# Exploring a minibinder interface on 5-formyltetrahydrofolate cyclo-ligase

The surface this binder covers is an N-terminal helix and several nearby loops of a bacterial 5-formyltetrahydrofolate cyclo-ligase. It is rich in arginine and lysine, with exposed leucines among them. The binder, 85 residues in three helices, meets it with helices 1 and 2 and the adjoining loops.

Target sequence: MNKEEIRRNILKKRLSLLKEDIKNKSQQVFLNLADTVEYRNSRNIMFYAATRSEVQTEEMIKTSMRMGKNIFIPIILSDCINLAASKIFDFDTELEKGKKGILEPKKEYYRLFPPENIDLIIIPGVAFDLSGNRIGRGFGYYDNFLRKIHTSTKIIALAFEMQIVKKIPNDKNDIPVHKIITEKRIINSIEYIVSSI

Starting binder: GAAELKAEIIRQRQRLVPLLDELQEAGPGSGKDAAIDAIVDEVDELLTFDEDKATEDELRDDIDAVKALQAKTQALTDRIRRDAQ

Here is the predicted structure of the unmutated complex.
Amino acid sequence: MNKEEIRRNILKKRLSLLKEDIKNKSQQVFLNLADTVEYRNSRNIMFYAATRSEVQTEEMIKTSMRMGKNIFIPIILSDCINLAASKIFDFDTELEKGKKGILEPKKEYYRLFPPENIDLIIIPGVAFDLSGNRIGRGFGYYDNFLRKIHTSTKIIALAFEMQIVKKIPNDKNDIPVHKIITEKRIINSIEYIVSSI
Amino acid sequence: GAAELKAEIIRQRQRLVPLLDELQEAGPGSGKDAAIDAIVDEVDELLTFDEDKATEDELRDDIDAVKALQAKTQALTDRIRRDAQ
């Protein structure tokens, strides 16, 4: 199955998700994320701001801030290709709805942060496999961003279990995630860290 | 009211599922036809809409958008089937 067939099948399944299921599953995903050493040890965490049908991150972000962690949200730069990371202090007042319905920091609250200093990146996707390969929303923003981070930065994906598939076609230039957290389990794909050799 | 409009959005999203199934059965696989891939991209966009954070006007607009995508999906399926005859 090619990437577009996988994407279509998963998006079709997501049409049936109800808000209560999303809420309940997202709470369990956070409990599982909180159990990881990567989350507990991280100080500088980049989270995505979830759309309606993604694993919800608002409570994760707020809880992480209360624990004293530094939280960053992506900004789509003017080239419409690259992401930057921007520090936020208040989820409710510093974000606004951008194009495609994705929350991003208001321009008056831009606090750009070097990607190489981020400890942990929490990323979304449409589909994932057990090797840490992912299918995104088709714009390549995270693919470009992940090529610019420090090799010590941990990459954790949040997903519902129904987004886990058997095999995603990949090439050697793709950067797999280190872990995938679902409402049912923690998937460790760290052995598939992209070799720089 | 708002509750009825929210329930209608969910019903209309559900009706899109069998139309997407028909399109896949009739046409080439995804990634092999730009018009089919455009339909899938529109589904992705619809999935971002949060009915609990919307005004009643926005809810009605979303219902109209979902129905338009249903019609577009059906029209593409019909065209593909005509062209295959």

All structures and outcomes here are computed predictions, plausible but unconfirmed by measurement. Each variant is compared with the parent sequence, the best design so far, and substitutions always belong to the binder.

## Helix 1 and the binder's loops

What does V17M/D52G do in helix 1 and the loop after helix 2?

Prediction: Binding is greatly reduced. V17 rests against target L15 and D52 forms a salt bridge with target K19, but the variant has no reliable placement on the target. Either substitution could be responsible.

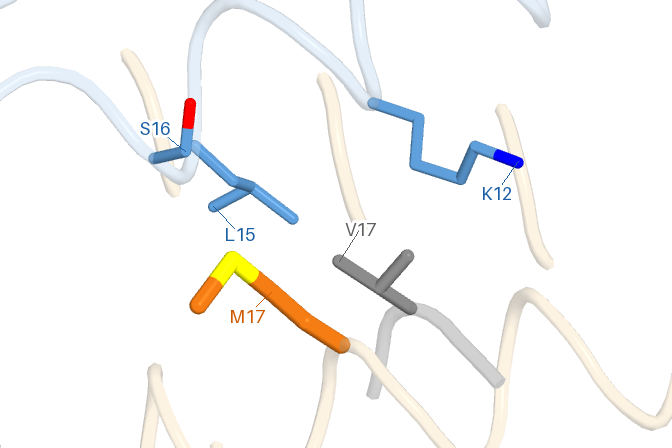
V17M beside target K12, L15 and S16, with the old side chain gray, the new one orange and target residues blue. Throughout, dashed lines are the polar contacts of just the one model drawn; a bond that most other predictions lack is treated as absent in the text.

How does D50P fare in the same loop?

Prediction: The modelled interface deteriorates severely. D50 pairs with target K19 and lies against target R52; with proline, no dependable bound arrangement emerges. Proline removes the charge and restricts the backbone, and both may matter.

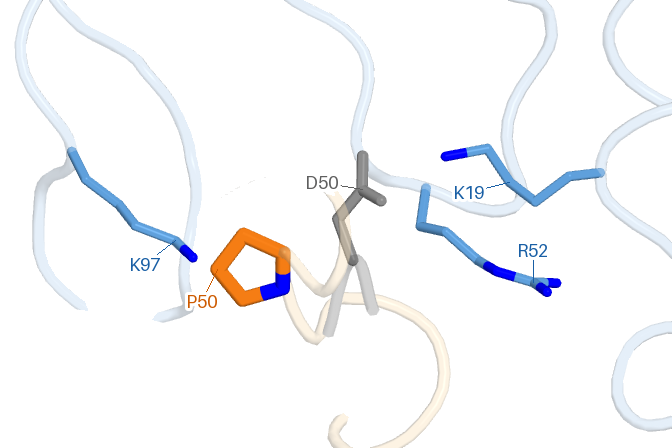
D50P overlaid on the parent's pose, with target K19, R52 and K97.

What about Q14D/V40S, in helices 1 and 2?

Prediction: Binding is essentially unchanged, so the parent stays. Position 14 gives up a marginal contact with target S16, while serine at 40 meets target R8 as valine does. Binder D37 and V43 pick up contacts with target E4 and L11, respectively, without net benefit.

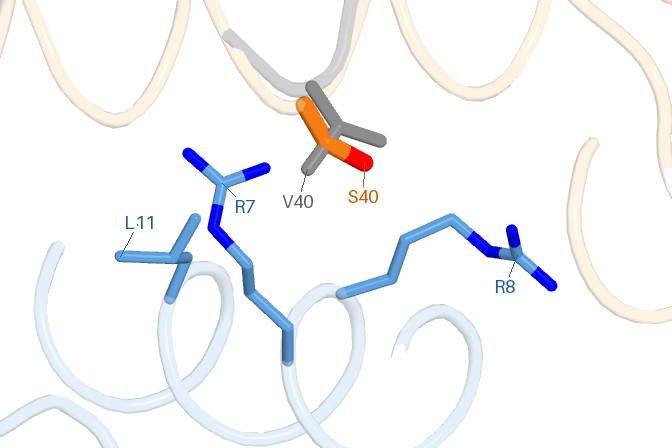
V40S with target R7, R8 and L11.

Does Q14S make a difference?

Prediction: The modelled interface holds steady. Serine, like glutamine, only grazes target S16, suggesting that this position contributes little.

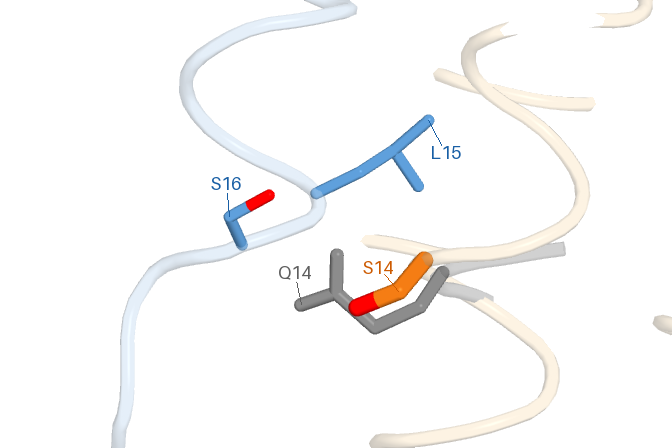
Q14S near target L15 and S16.

What happens with L20Y/G29Y, in helix 1 and the loop that follows?

Prediction: The pair is expected to weaken binding. Y20 keeps leucine's contact with target K12 and adds a hydrogen bond to the backbone of target R8. Y29 also engages that arginine, whereas glycine only brushes target E5. These added contacts do not explain the loss.

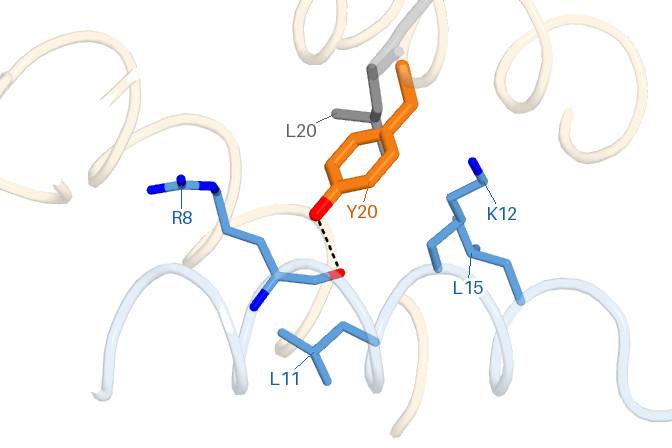
L20Y among target R8, L11, K12 and L15.

## Helix 2 and the acidic loop

How does helix 2 respond to D44Y/L47F?

Prediction: The modelled interface deteriorates. D44 forms salt bridges with target R7 and R137; tyrosine reaches more target surface but cannot pair charges. F47 keeps leucine's neighbors, target L11, R14, L15 and S53, while binder D41 loses its bridge to target R7. Lost charge pairing is a plausible cause, though the substitutions are not separated.

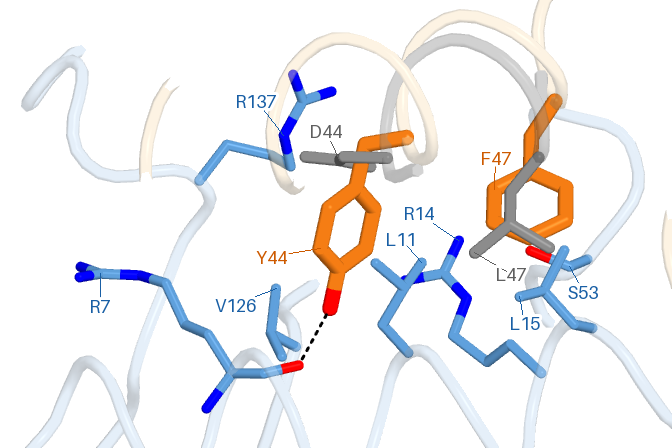
D44Y/L47F with target R7, L11, R14, L15, S53, V126 and R137.

What follows from S30K/D50Y, one substitution in each loop?

Prediction: Binding falls sharply. In the parent, the backbone of S30 hydrogen-bonds to target N2 and D50 pairs with target K19. The variant's position on the target is uncertain, so its contacts cannot be read.

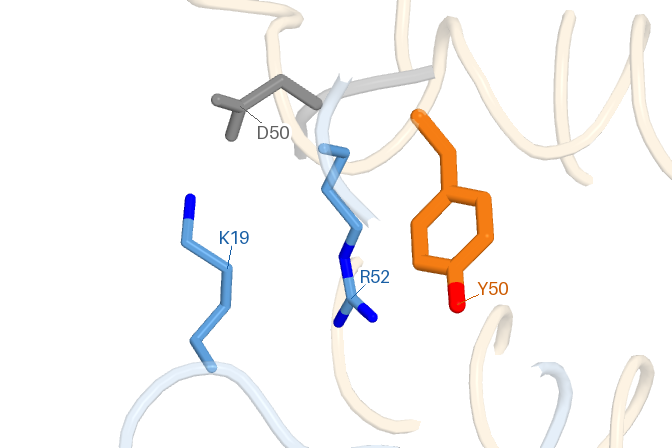
D50Y superimposed on the parent's pose, beside target K19 and R52.

And L47Q/T48Q, at the end of helix 2?

Prediction: Binding is reduced. Q47 hydrogen-bonds to the backbone of target L11 but gives up leucine's packing against target L11 and S53. Q48 keeps threonine's contact with target T51 and adds a hydrogen bond to it. The new bonds may not repay the cost of taking two flexible, polar side chains out of water.

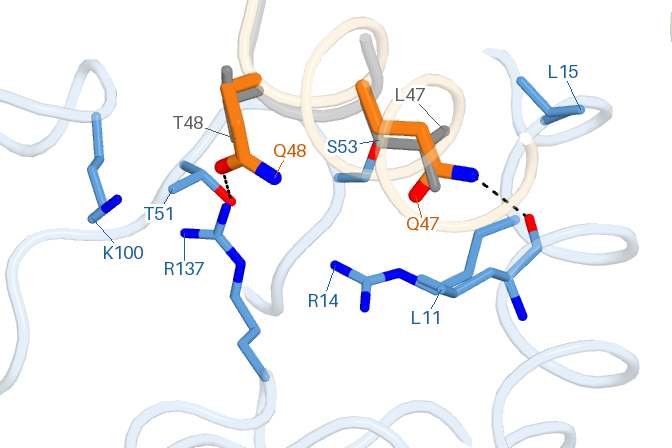
L47Q/T48Q with target L11, R14, L15, T51, S53, K100 and R137.

What if two acids become amides, in D44Q/E51Q?

Prediction: This is expected to weaken binding greatly. Q44 hydrogen-bonds to target R7 and the backbone of R137, and Q51 still touches target R52, but the salt bridges to these arginines disappear. Binder D50 also loses its bridge to target K19. Neutral contacts appear to be poor replacements for charge here.

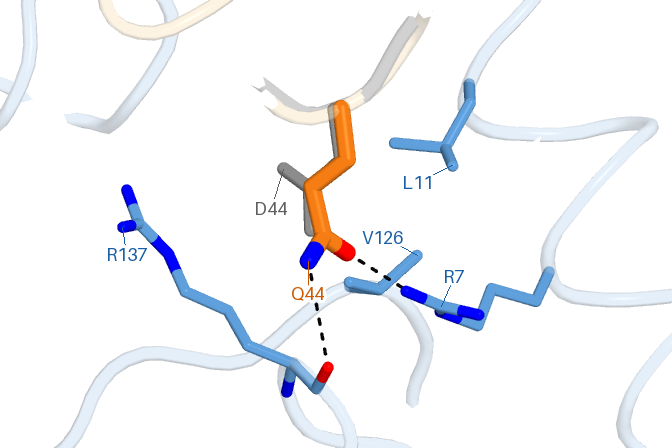
D44Q beside target R7, L11, V126 and R137.

What does I10Y/F49W bring to helix 1 and the acidic loop?

Prediction: The modelled interface deteriorates. Y10 settles against target S16 and L18, where isoleucine only skims target L18 and R52. W49, like phenylalanine, hardly reaches that arginine. The contacts leave the decline unexplained.

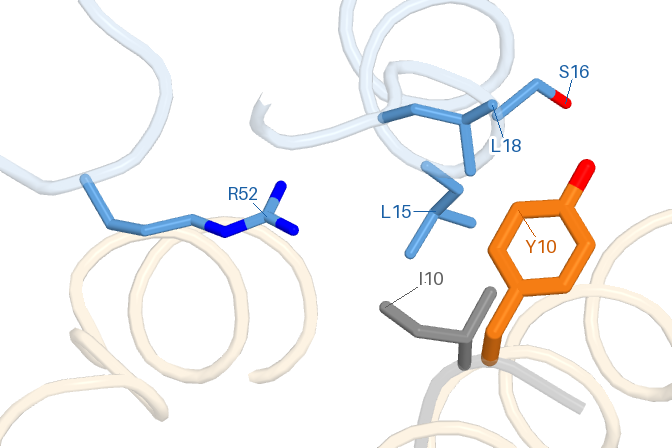
I10Y with target L15, S16, L18 and R52.

How does D50Y behave alone?

Prediction: Binding is greatly reduced. Replacing the aspartate that pairs with target K19 again leaves no trustworthy placement, this time without S30K. Since proline and tyrosine give the same result, the short acidic side chain itself probably matters.

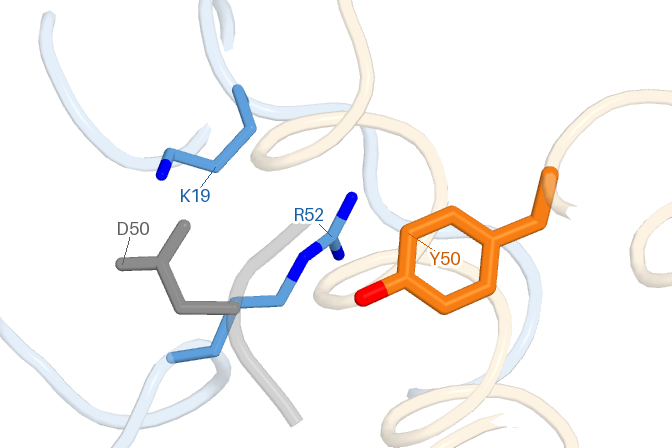
D50Y laid onto the parent's pose, with target K19 and R52.

## Along the target's N-terminal helix

What is the effect of P18E/D37N, in helices 1 and 2?

Prediction: Binding is improved, and this variant becomes the parent sequence. D37 sits near the like charge of target E4, whereas neutral N37 rests against it. Binder I36 and V43 gain contacts with target R8 and L11, respectively. Position 18 has no lasting target contact either way, but glutamate generally suits a helix better than proline. Less repulsion, a steadier helix or both could account for the gain.

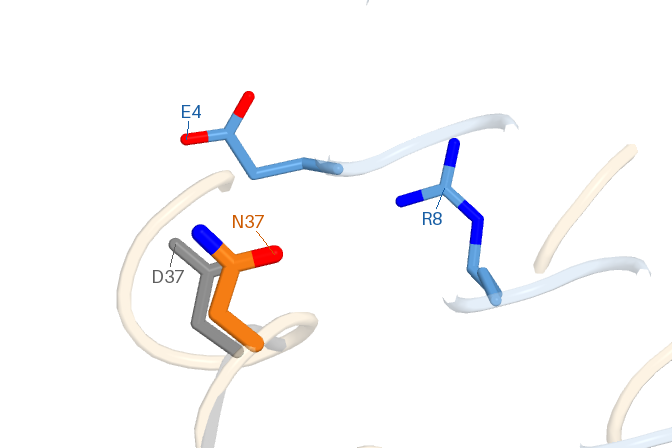
D37N with target E4 and R8.

How does L47N fare near the end of helix 2?

Prediction: The modelled interface improves, and L47N joins the parent sequence. Asparagine keeps leucine's packing against target R14, L15 and S53. It adds hydrogen bonds to the backbone of target L11 and L15, while its own backbone bonds to target S53. The short amide may fit these backbone groups better than glutamine does, although L47Q comes with T48Q and a different parent.

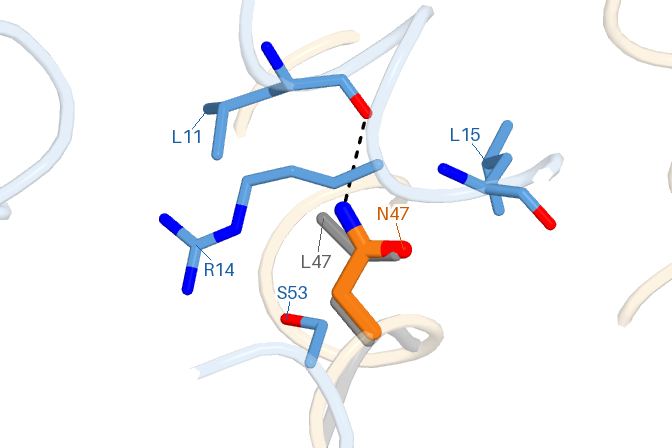
L47N among target L11, R14, L15 and S53.

Does I36Y, earlier in that helix, change anything?

Prediction: Binding is about the same, and the parent stays. Tyrosine lies against target R8 just as isoleucine does. Elsewhere, a salt bridge forms between binder E45 and target K100 while one between binder K53 and target E58 is lost.

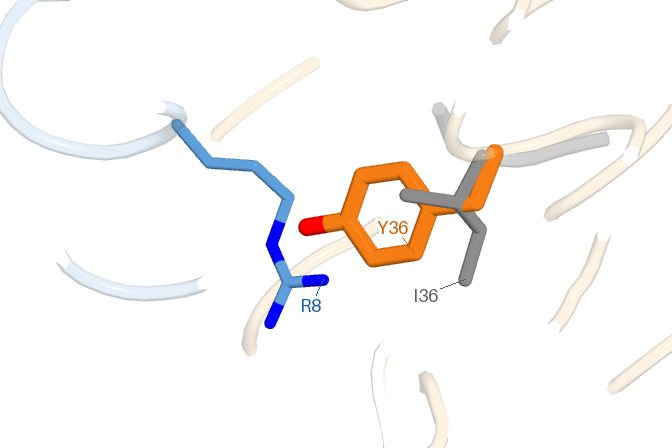
I36Y beside target R8.

## Helix 3 and the rim of the interface

What does K6I/T73V do in helices 1 and 3?

Prediction: It is expected to weaken binding. Neither position holds a target contact before or after, yet binder R13 and I36 lose their packing and binder Q24 loses its hydrogen bond to target N9. The effect looks indirect, perhaps a shift in the helical bundle.

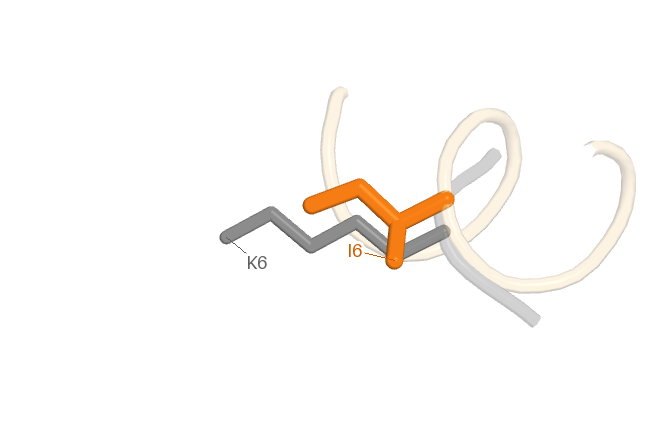
K6I, with no target residue close enough to draw.

What about Q24G/A71R, also in helices 1 and 3?

Prediction: The modelled interface is comparable to the parent's. Glycine drops Q24's hydrogen bonds to target N9 and K12, and position 71 has no stable target contact with either residue. Those bonds seem dispensable.

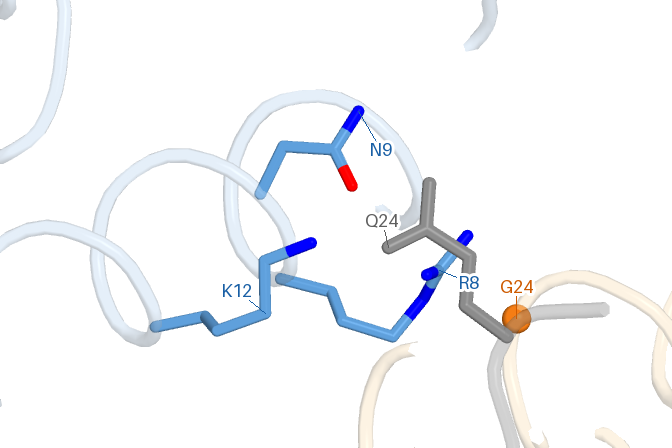
Q24G near target R8, N9 and K12.

And Q24G/K53D, which also reverses a loop charge?

Prediction: Binding is essentially unchanged, so the parent is kept. G24 merely grazes target R8 in place of glutamine's hydrogen bonds, and D53 loses lysine's salt bridge with target E58. Apparently not every salt bridge carries equal weight.

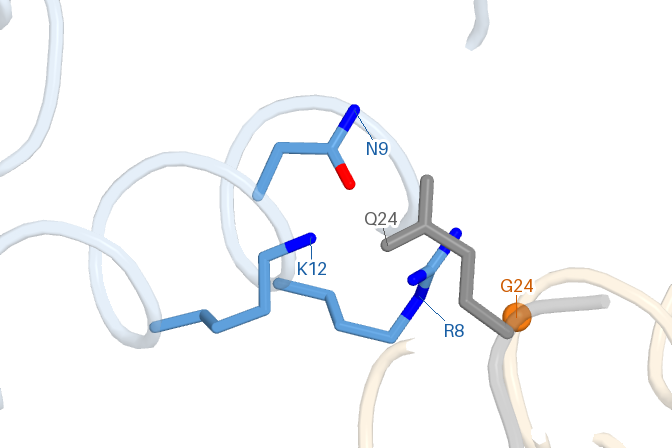
Q24G with target R8, N9 and K12.

## What the target wants from a binder

The best design carries P18E/D37N/L47N. Its predicted binding is greatly improved over the start, and its interface is modelled with confidence.

Final binder: GAAELKAEIIRQRQRLVELLDELQEAGPGSGKDAAINAIVDEVDELNTFDEDKATEDELRDDIDAVKALQAKTQALTDRIRRDAQ

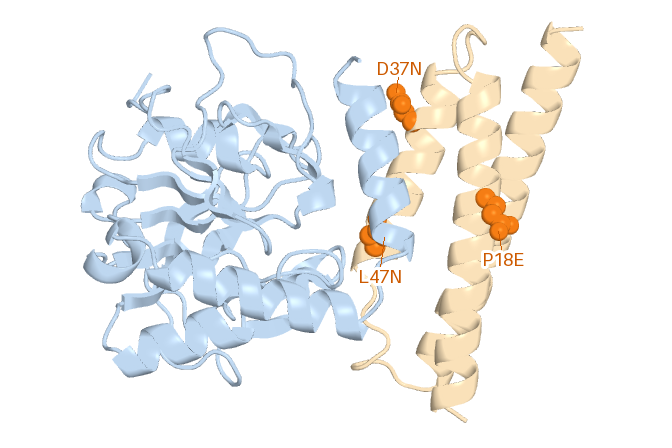
The final complex, with the target pale blue, the binder pale orange and the side chains of P18E/D37N/L47N as orange spheres.

The predictions favor acids facing the target's basic residues: binder D41 and D44 at target R7, D44 also at target R137, and the binder's D50, E51 and D52 at target K19 and R52. The evidence is clearest for D50, which is replaced on its own. Near the target's acidic E4, the favored design has a neutral amide at 37, introduced together with the removal of proline from helix 1.

Binder L16, V17, L20 and V43 supply nonpolar packing around target L11, K12 and L15. Beside that patch, position 47 does best with asparagine, which both packs and hydrogen-bonds to the target backbone. Positions 14, 24, 36, 40 and 53 appear tolerant of the substitutions tried.

The predictions argue against removing the acids at 44 and 50 to 52, and against assuming that substitutions away from the interface are harmless. Bulk alone offers little, since no variant that adds an aromatic side chain improves predicted binding.